Engineer: The target is a helix-turn-helix domain-containing protein from Bacilli: MYLTIDQTAEYLNLPVHEIQRLIRENQIRIVTVDDEILIYQEQFNLFLKEMEKKKRERDEFLSTPIPEDPDIKDED

The starting antibody Fv, with VH and VL each numbered sequentially, is: VH: QVQLVQSGAEVKKPGSSVKVSCKASGGTFSKLLISWVRQAPGQGLEYLGYIYSKEDLTNYNEKFKGRVTITADKSTSTAYMELSSLRSEDTAVYYCARISIPRKPGTNFSSVWGQGTMVTVSS VL: DVVMTQSPLSLPVTLGQPASISCRSSQSLLDEEGDNFLNWFQQRPGQSPRRLIYKASNRESGVPDRFSGSGSGTDFTLKISRVEAEDVGVYYCMQSLELPDTFGQGTKLEIK

Modelled complex:
């Protein structure tokens, strides 16, 4: 599905000027139709998956109790 | 109906710059997506870039390595293409055009081309 | 960049006979919605180009119905069912799926 620049900004929850910057920097694919710049929505599927993952990781971190023993190690 | 009228022919020396104008009428200038295309004598067509003033966006063909600058003046409804560091192989007719495609068949949307501007680069 | 290759480059045709011009792209011009971003332009001697066909097969307003386009993916054809004297000129295919827009070399149609 093709989105306008404004619709892409709404879809990604980003300011319009960020979408314009991504276009200017050749970071997203566009086509020109009816004197409009159109952006294929599904090129963002991977980006949106990463944003959901980061949100879940942040929410889990904020809900995790602080351990009493500072010697607990994390395998990251 | 959209019309594009270009500035007159130019003769330039190698190493100089040329700036071609393209005055639009018959539409809302900022909503026009104006592309630039050139044609060397006896040769085919070559895309240079576009300007879309509504979104303050330009695009450039990397073949020209930053020698092309495309701008617009909304107050005069005029787009400009400037080509710097001119070489003899830059001798061509330069066109401005609206060449984006209609989304649906049967729409009142068609291509529009300026009349072309001959730029001759010679010593 | 997408490379566009036309054949033939020169096409002498007898008045009233059909003509066919081939265009091949180095990658598919199908978008994710099934549209081909392939255009055909005509340039008459001494004139600016004009678009004849967009999205491979759609005739632009004001283009005679003797012009038709077909093909999909990487292989496209422009046909003129009955060549008229006014059809003399150079025909270009152009892809507009991937910037920069790129053109074929052109096919010069002339009356023999």
């Amino acid at each position: 599905m093709y989105l306008t620049i404004d619709q892409t900004a709404e879809y990604l929850n980003l300011p319009v000027h960020e979408i314009q910057r991504l276009i200017r920097e050749n970071q997203i694919r566009i086509v020109t139709v009816d004197d409009e710049i159109l952006i294929y929505q599904e090129q963002f599927n991977l980006f949106l998956k990463e944003m959901e993952k980061k949100k879940r990781e942040r929410d889990e971190f904020l809900s995790t109790p602080i351990p009493e023993d500072p010697d607990i190690k994390d395998e990251d | 109906q959209v019309q594009l009228v270009q500035s007159g022919a130019e003769v330039k020396k190698p190493g100089s710059s040329v700036k071609v104008s393209c005055k639009a009428s018959g539409g809302t200038f900022s909503k026009l997506l104006i592309s630039w295309v050139r044609q060397a004598p006896g040769q085919g067509l070559e895309y240079l870039g576009y300007i879309y003033s509504k979104e303050d966006l330009t695009n450039y063909n990397e073949k020209f390595k930053g020698r092309v600058t495309i701008t617009a003046d909304k107050s005069t409804s005029t787009a400009y293409m400037e080509l710097s560091s001119l070489r003899s192989e830059d001798t061509a007719v330069y066109y401005c055009a609206r060449i984006s495609i209609p989304r649906k068949p049967g729409t009142n949307f068609s291509s529009v081309w300026g009349q072309g501007t001959m730029v001759t680069v010679s010593s | 960049d997408v490379v566009m290759t036309q054949s033939p480059l020169s096409l002498p045709v007898t008045l009233g006979q059909p003509a066919s011009i081939s265009c091949r792209s180095s990658q598919s011009l199908l978008d994710e919605e099934g549209d081909n971003f392939l255009n055909w332009f005509q340039q008459r001697p001494g004139q600016s180009p004009r678009r004849l066909i967009y999205k491979a097969s759609n005739r632009e307003s004001g283009v005679p119905d003797r012009f038709s386009g077909s093909g999909s993916g990487t292989d496209f054809t422009l046909k003129i069912s009955r060549v008229e004297a006014e059809d003399v000129g150079v025909y270009y295919c152009m892809q507009s799926l991937e910037l920069p827009d790129t053109f074929g070399q052109g096919t010069k149609l002339e009356i023999k």

Analyst: Every structure and effect on binding here is a computed estimate, not a measurement.

Engineer: Is proline in place of VL Glu32 likely to hurt the interaction?

Analyst: No, it is predicted to help, and this mutant becomes the running best. Both residues rest against target Tyr40, so contacts don't explain the gain. Proline may stiffen CDR-L1 in a useful shape.

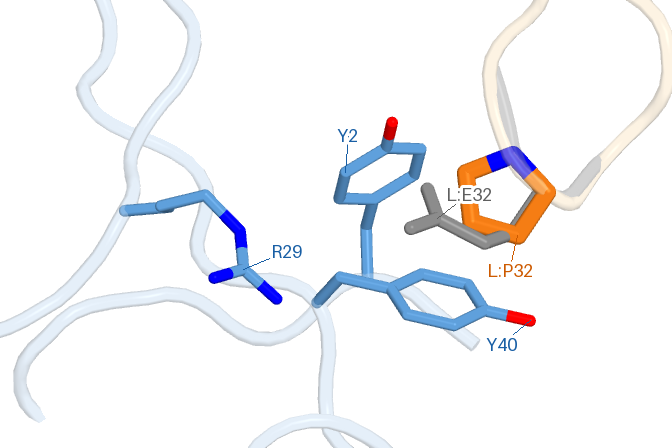
Proline in place of VL Glu32 near target Tyr2, Arg29 and Tyr40, with the old side chain gray, the new orange and target residues blue. These views use one predicted model apiece and draw its polar contacts as dashes; some don't hold up in repeat predictions, and the text doesn't count them.

Engineer: How does aspartate in place of VH Glu55 affect the bound state?

Analyst: Its predicted stability is about the same, so the running best stands. The shorter CDR-H2 side chain still hydrogen-bonds to target Gln20 but leaves target Ile5. VH Tyr52 loses target Asp35 while VH Tyr50 gains target Ile30, perhaps compensating.

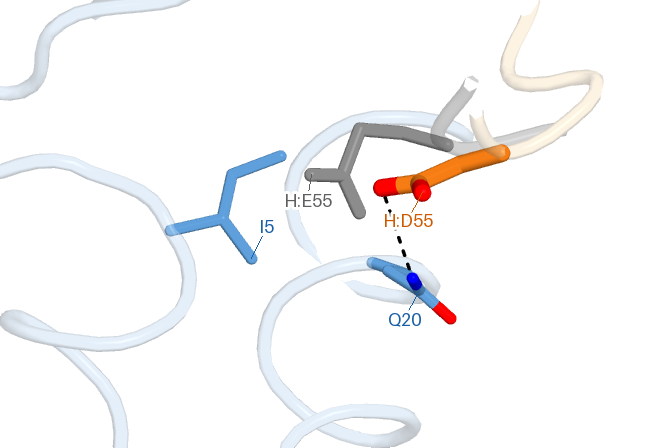
Aspartate in place of VH Glu55, with target Ile5 and Gln20.

Engineer: Categorise histidine in place of VH Asn59: affinity-enhancing, reducing or neutral.

Analyst: Neutral in the prediction, and not kept. Either residue only grazes target Asn26 from CDR-H2.

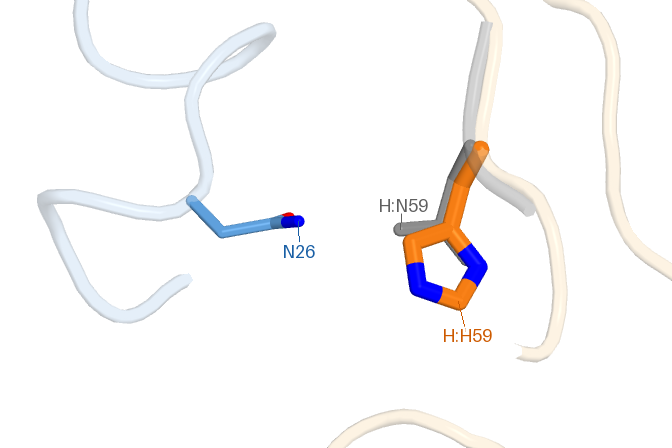
Histidine in place of VH Asn59, with target Asn26.

Engineer: Could tyrosine in place of VL Glu33, with phenylalanine in place of VL Leu99, boost binding?

Analyst: No, predicted binding falls sharply. In the running best, VL Glu33 lies against target Tyr2 and VL Leu99 against target Ile30. The rings may crowd those spots, but the mutant has no reliable placement, and neither edit can be singled out.

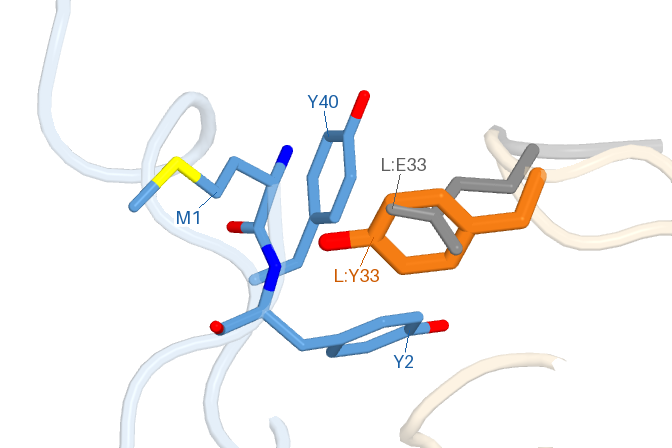
Tyrosine in place of VL Glu33, overlaid on the earlier pose with target Met1, Tyr2 and Tyr40.

Engineer: Does tyrosine in place of VH Arg98 weaken or strengthen binding?

Analyst: It weakens predicted binding. This CDR-H3 arginine forms a salt bridge with target Asp35. Tyrosine offers a hydrogen bond but no positive charge, probably a poor exchange. VH Leu33 also loses its hold on that aspartate.

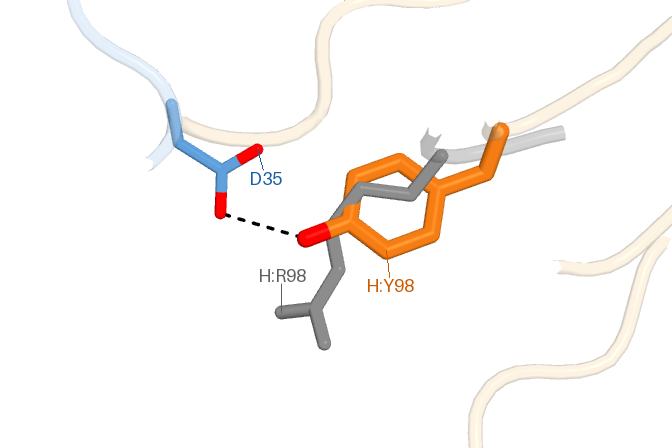
Tyrosine in place of VH Arg98, with target Asp35.

Engineer: Is the mutant with methionine in place of VH Glu55 and tryptophan in place of VL Pro32 a stronger binder?

Analyst: No, it is predicted to be far weaker. The glutamate meets target Ile5 and Gln20, and the proline target Tyr40. The new complex is too uncertain to show what replaces those contacts or which edit is responsible.

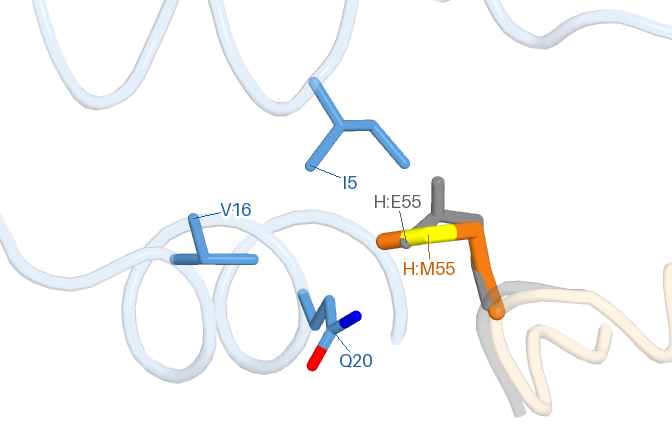
Methionine in place of VH Glu55, overlaid on the earlier pose with target Ile5, Val16 and Gln20.

Engineer: Is valine in place of VL Asp31 likely to hurt the interaction?

Analyst: Yes, the predicted loss is large, with no dependable bound structure. This CDR-L1 aspartate presses against target Tyr2 and hydrogen-bonds to it. Valine's side chain cannot make that bond, which suggests the polar contact matters.

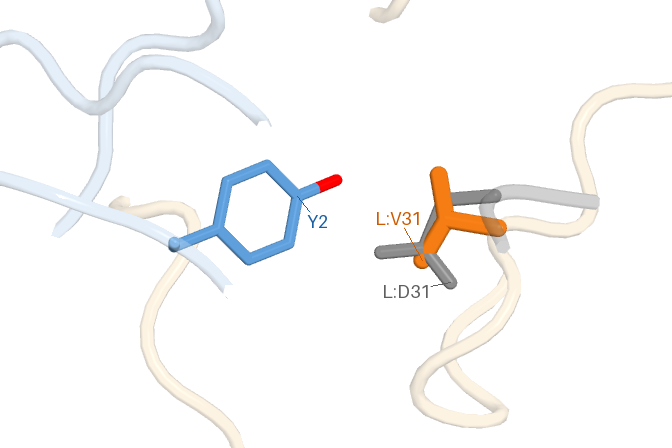
Valine in place of VL Asp31, overlaid on the earlier pose with target Tyr2.

Engineer: What does proline in place of VL Leu97 do to the bound state?

Analyst: It destabilises the modelled complex. Both residues only skim the target, yet VH Ser100 and VL Phe37 lose contact with target Val33, despite gains elsewhere. Proline may reshape CDR-L3 and shift its neighbours.

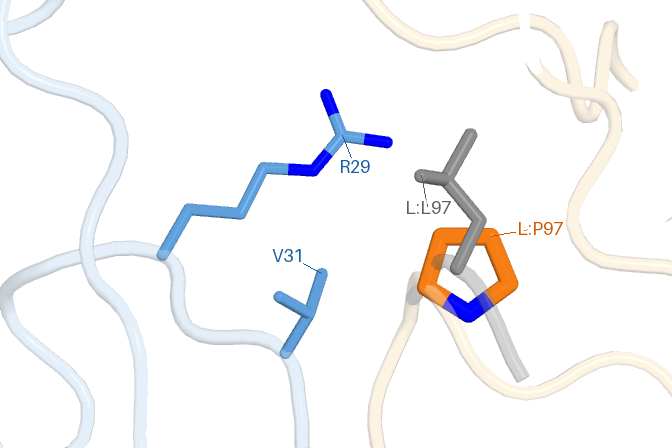
Proline in place of VL Leu97, with target Arg29 and Val31.

Engineer: How would you categorise tyrosine in place of both VH Pro102 and VL Leu97?

Analyst: Strongly affinity-reducing, by prediction. The CDR-H3 proline only brushes target Val33 and Asp34, and the leucine target Ile30 and Val31. Such light contacts don't explain the loss, and the mutant cannot be placed reliably.

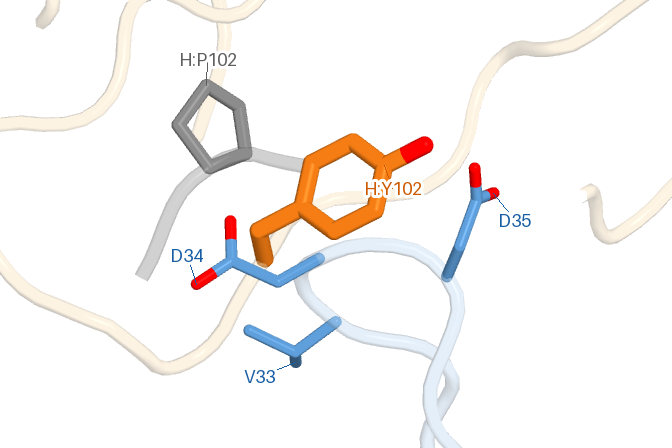
Tyrosine in place of VH Pro102, overlaid on the earlier pose with target Val33, Asp34 and Asp35.

Engineer: Could alanine in place of VH Thr58, with tyrosine in place of VL Asp101, boost binding?

Analyst: Yes, predicted binding improves, and both edits join the running best. Neither old residue contacts the target steadily. The tyrosine reaches from CDR-L3 to hydrogen-bond with Thr32 on a target strand, while the alanine grazes target Arg24. VH Tyr52 trades target Asp35 for target Ile5 and Glu36, and VH Asn59 bonds to the backbone of target Ile23. The tyrosine's reach plausibly helps, but the credit belongs to the pair.

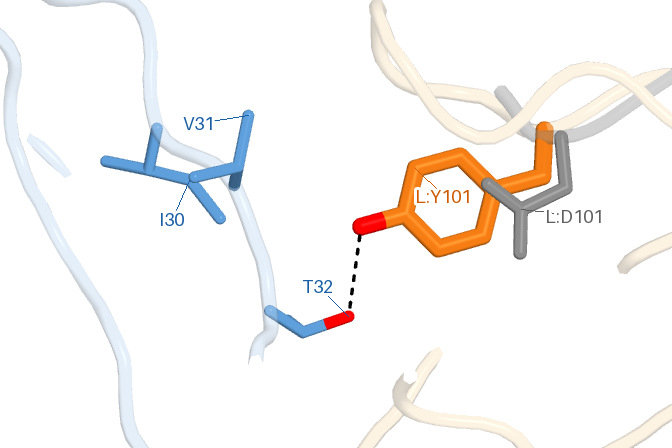
Tyrosine in place of VL Asp101, with target Ile30, Val31 and Thr32.

Engineer: Do isoleucine in place of VH Ser53 and aspartate in place of VH Glu55 weaken or strengthen binding?

Analyst: They strengthen predicted binding, and both carry forward. VH position 53 has no lasting target contact either way. VH Glu55 by now sits near target Asp6; aspartate avoids that like-charge pairing and keeps the bond to target Gln20. The relief may help, although VH Lys54 loses its salt bridge to target Glu36. Aspartate alone is neutral in the earlier background, so neither edit earns sole credit.

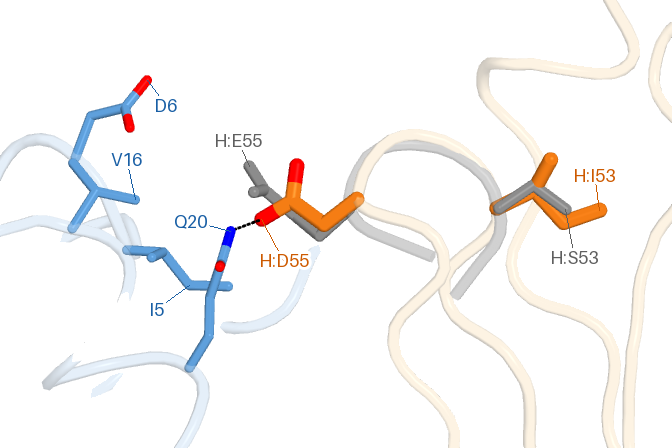
Aspartate in place of VH Glu55 and isoleucine in place of VH Ser53, with target Ile5, Asp6, Val16 and Gln20.

Engineer: Does threonine in place of VH Ser100, with glutamate in place of VL Pro32, make a stronger binder?

Analyst: No, a weaker one is predicted. Threonine keeps serine's hydrogen bonds to target Asp35, but its packing shifts from target Val33 to that aspartate. The glutamate still meets target Tyr40. The extra methyl may fit poorly in CDR-H3, though either edit could contribute.

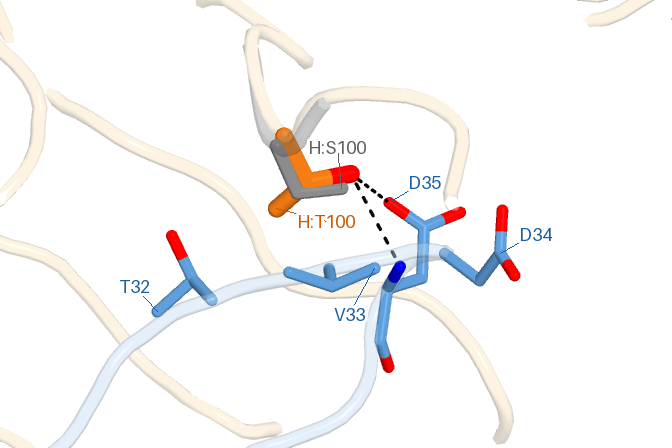
Threonine in place of VH Ser100, with target Thr32, Val33, Asp34 and Asp35.

Engineer: Is threonine in place of VH Asn108, again with glutamate in place of VL Pro32, likely to hurt?

Analyst: No, predicted binding stays about level, and the running best is unchanged. Neither residue at VH 108 engages the target steadily, and contact with target Tyr40 persists. This hints that VH Thr100 is the previous mutant's liability, and that VL Pro32 may be dispensable here.

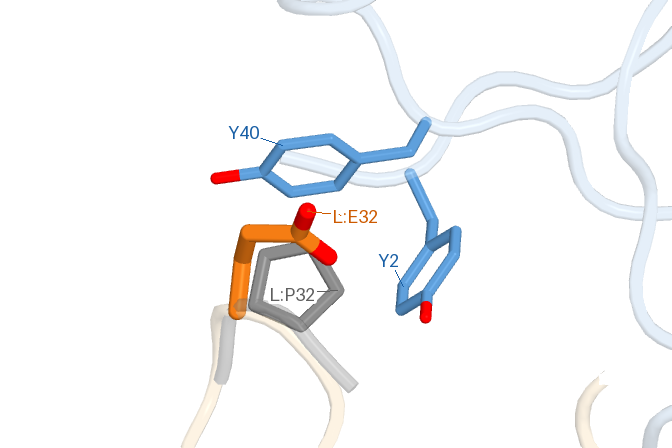
Glutamate in place of VL Pro32, with target Tyr2 and Tyr40.

Engineer: How does alanine in place of VH Leu33 affect the bound state?

Analyst: It is predicted to destabilise it. This CDR-H1 position keeps its backbone bond to target Asp35 but no longer covers target Thr32, which also loses its bond to VL Tyr101. Leucine's bulk probably supports that patch.

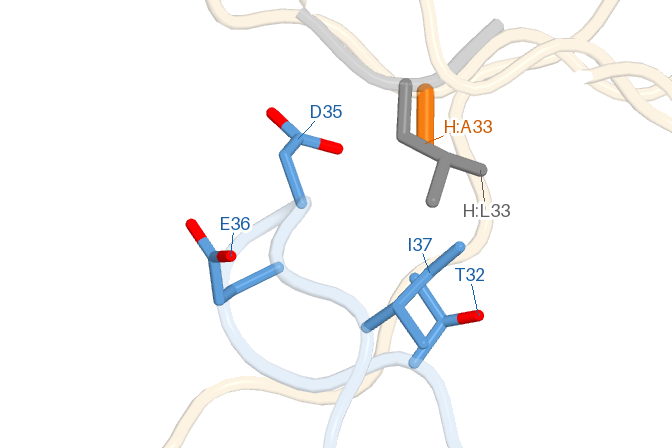
Alanine in place of VH Leu33, with target Thr32, Asp35, Glu36 and Ile37.

Engineer: Categorise methionine in place of VH Asp55.

Analyst: Affinity-neutral as modelled, so aspartate stays. Methionine gives up the hydrogen bond to target Gln20 and lies against that residue and target Ile5, apparently an even trade.

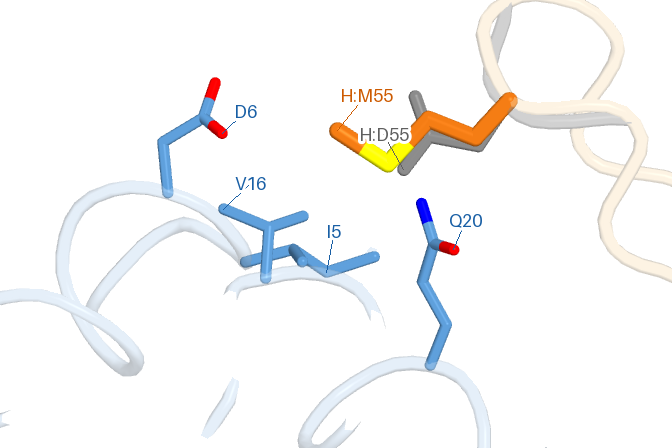
Methionine in place of VH Asp55, with target Ile5, Asp6, Val16 and Gln20.

Engineer: Could tryptophan in place of VH Leu33, with glutamate in place of VH Asp55, boost binding?

Analyst: No, they are expected to reduce it. Tryptophan adds contact with target Ile37 but loses the backbone bond to target Asp35. Glutamate regains target Ile5 but brings its charge near target Asp6 again. Either cost could outweigh the added packing.

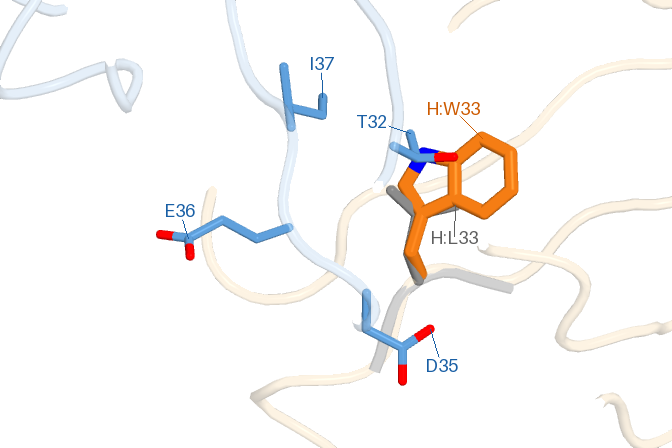
Tryptophan in place of VH Leu33, with target Thr32, Asp35, Glu36 and Ile37.

Engineer: Do leucine in place of VH Asp55 and valine in place of VL Phe37 weaken or strengthen binding?

Analyst: They greatly weaken predicted binding. Leucine drops the bond to target Gln20 with little packing in return. In CDR-L1, phenylalanine covers Val31 on a target strand, which the smaller valine seems unable to reach. The two losses cannot be weighed separately.

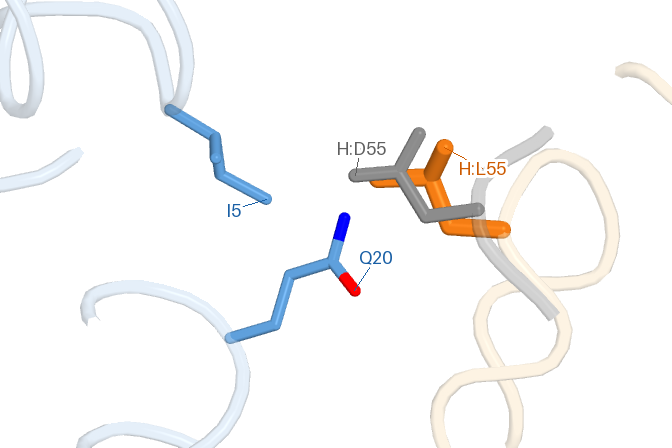
Leucine in place of VH Asp55, with target Ile5 and Gln20.

Engineer: Is the mutant with isoleucine in place of VH Asp55 and methionine in place of VL Leu99 a stronger binder?

Analyst: No, it is modelled as weaker. Isoleucine touches target Gln20 without a hydrogen bond, and VH Leu57 loses contact with that residue. Methionine leaves target Ile30 and only brushes target Asn26. Either site could account for the decline.

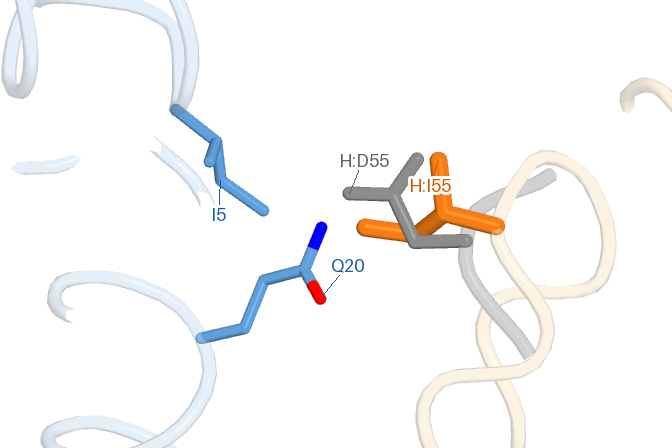
Isoleucine in place of VH Asp55, with target Ile5 and Gln20.

Engineer: Which design is best overall?

Analyst: The one carrying VH Ile53, Asp55 and Ala58 with VL Pro32 and Tyr101, predicted to bind far better than the start: VH: QVQLVQSGAEVKKPGSSVKVSCKASGGTFSKLLISWVRQAPGQGLEYLGYIYIKDDLANYNEKFKGRVTITADKSTSTAYMELSSLRSEDTAVYYCARISIPRKPGTNFSSVWGQGTMVTVSS VL: DVVMTQSPLSLPVTLGQPASISCRSSQSLLDPEGDNFLNWFQQRPGQSPRRLIYKASNRESGVPDRFSGSGSGTDFTLKISRVEAEDVGVYYCMQSLELPYTFGQGTKLEIK

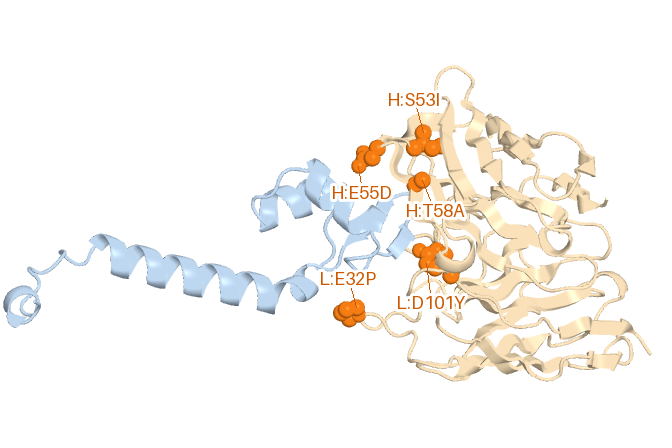
The final complex, with the target pale blue, the binder pale orange and side chains that differ from the start as orange spheres.

Engineer: What does this target want from a binder?

Analyst: The predictions favor surrounding the target's acidic Asp34 and Asp35 loop with a positive charge at VH Arg98, a small hydroxyl at VH Ser100, a medium hydrophobic side chain at VH Leu33 and backbone bonds from CDR-H3. Along target Ile30 to Thr32, they favor aliphatic VL Leu99, aromatic VL Phe37 and hydrogen-bonding VL Tyr101, though that evidence comes from paired edits. Target Tyr2 appears to want a polar partner such as VL Asp31. Facing Gln20 on a target helix, VH 55 accepts either aspartate's hydrogen bond or methionine's packing.

The predictions disfavor losing the salt bridge to target Asp35 or the bond to target Tyr2, shrinking VH Leu33, and putting proline at VL 97. Large rings also call for caution: every mutant that puts one where a residue already touches the target fares worse, whereas VL Tyr101 supplies a contact where there is no steady one to disturb.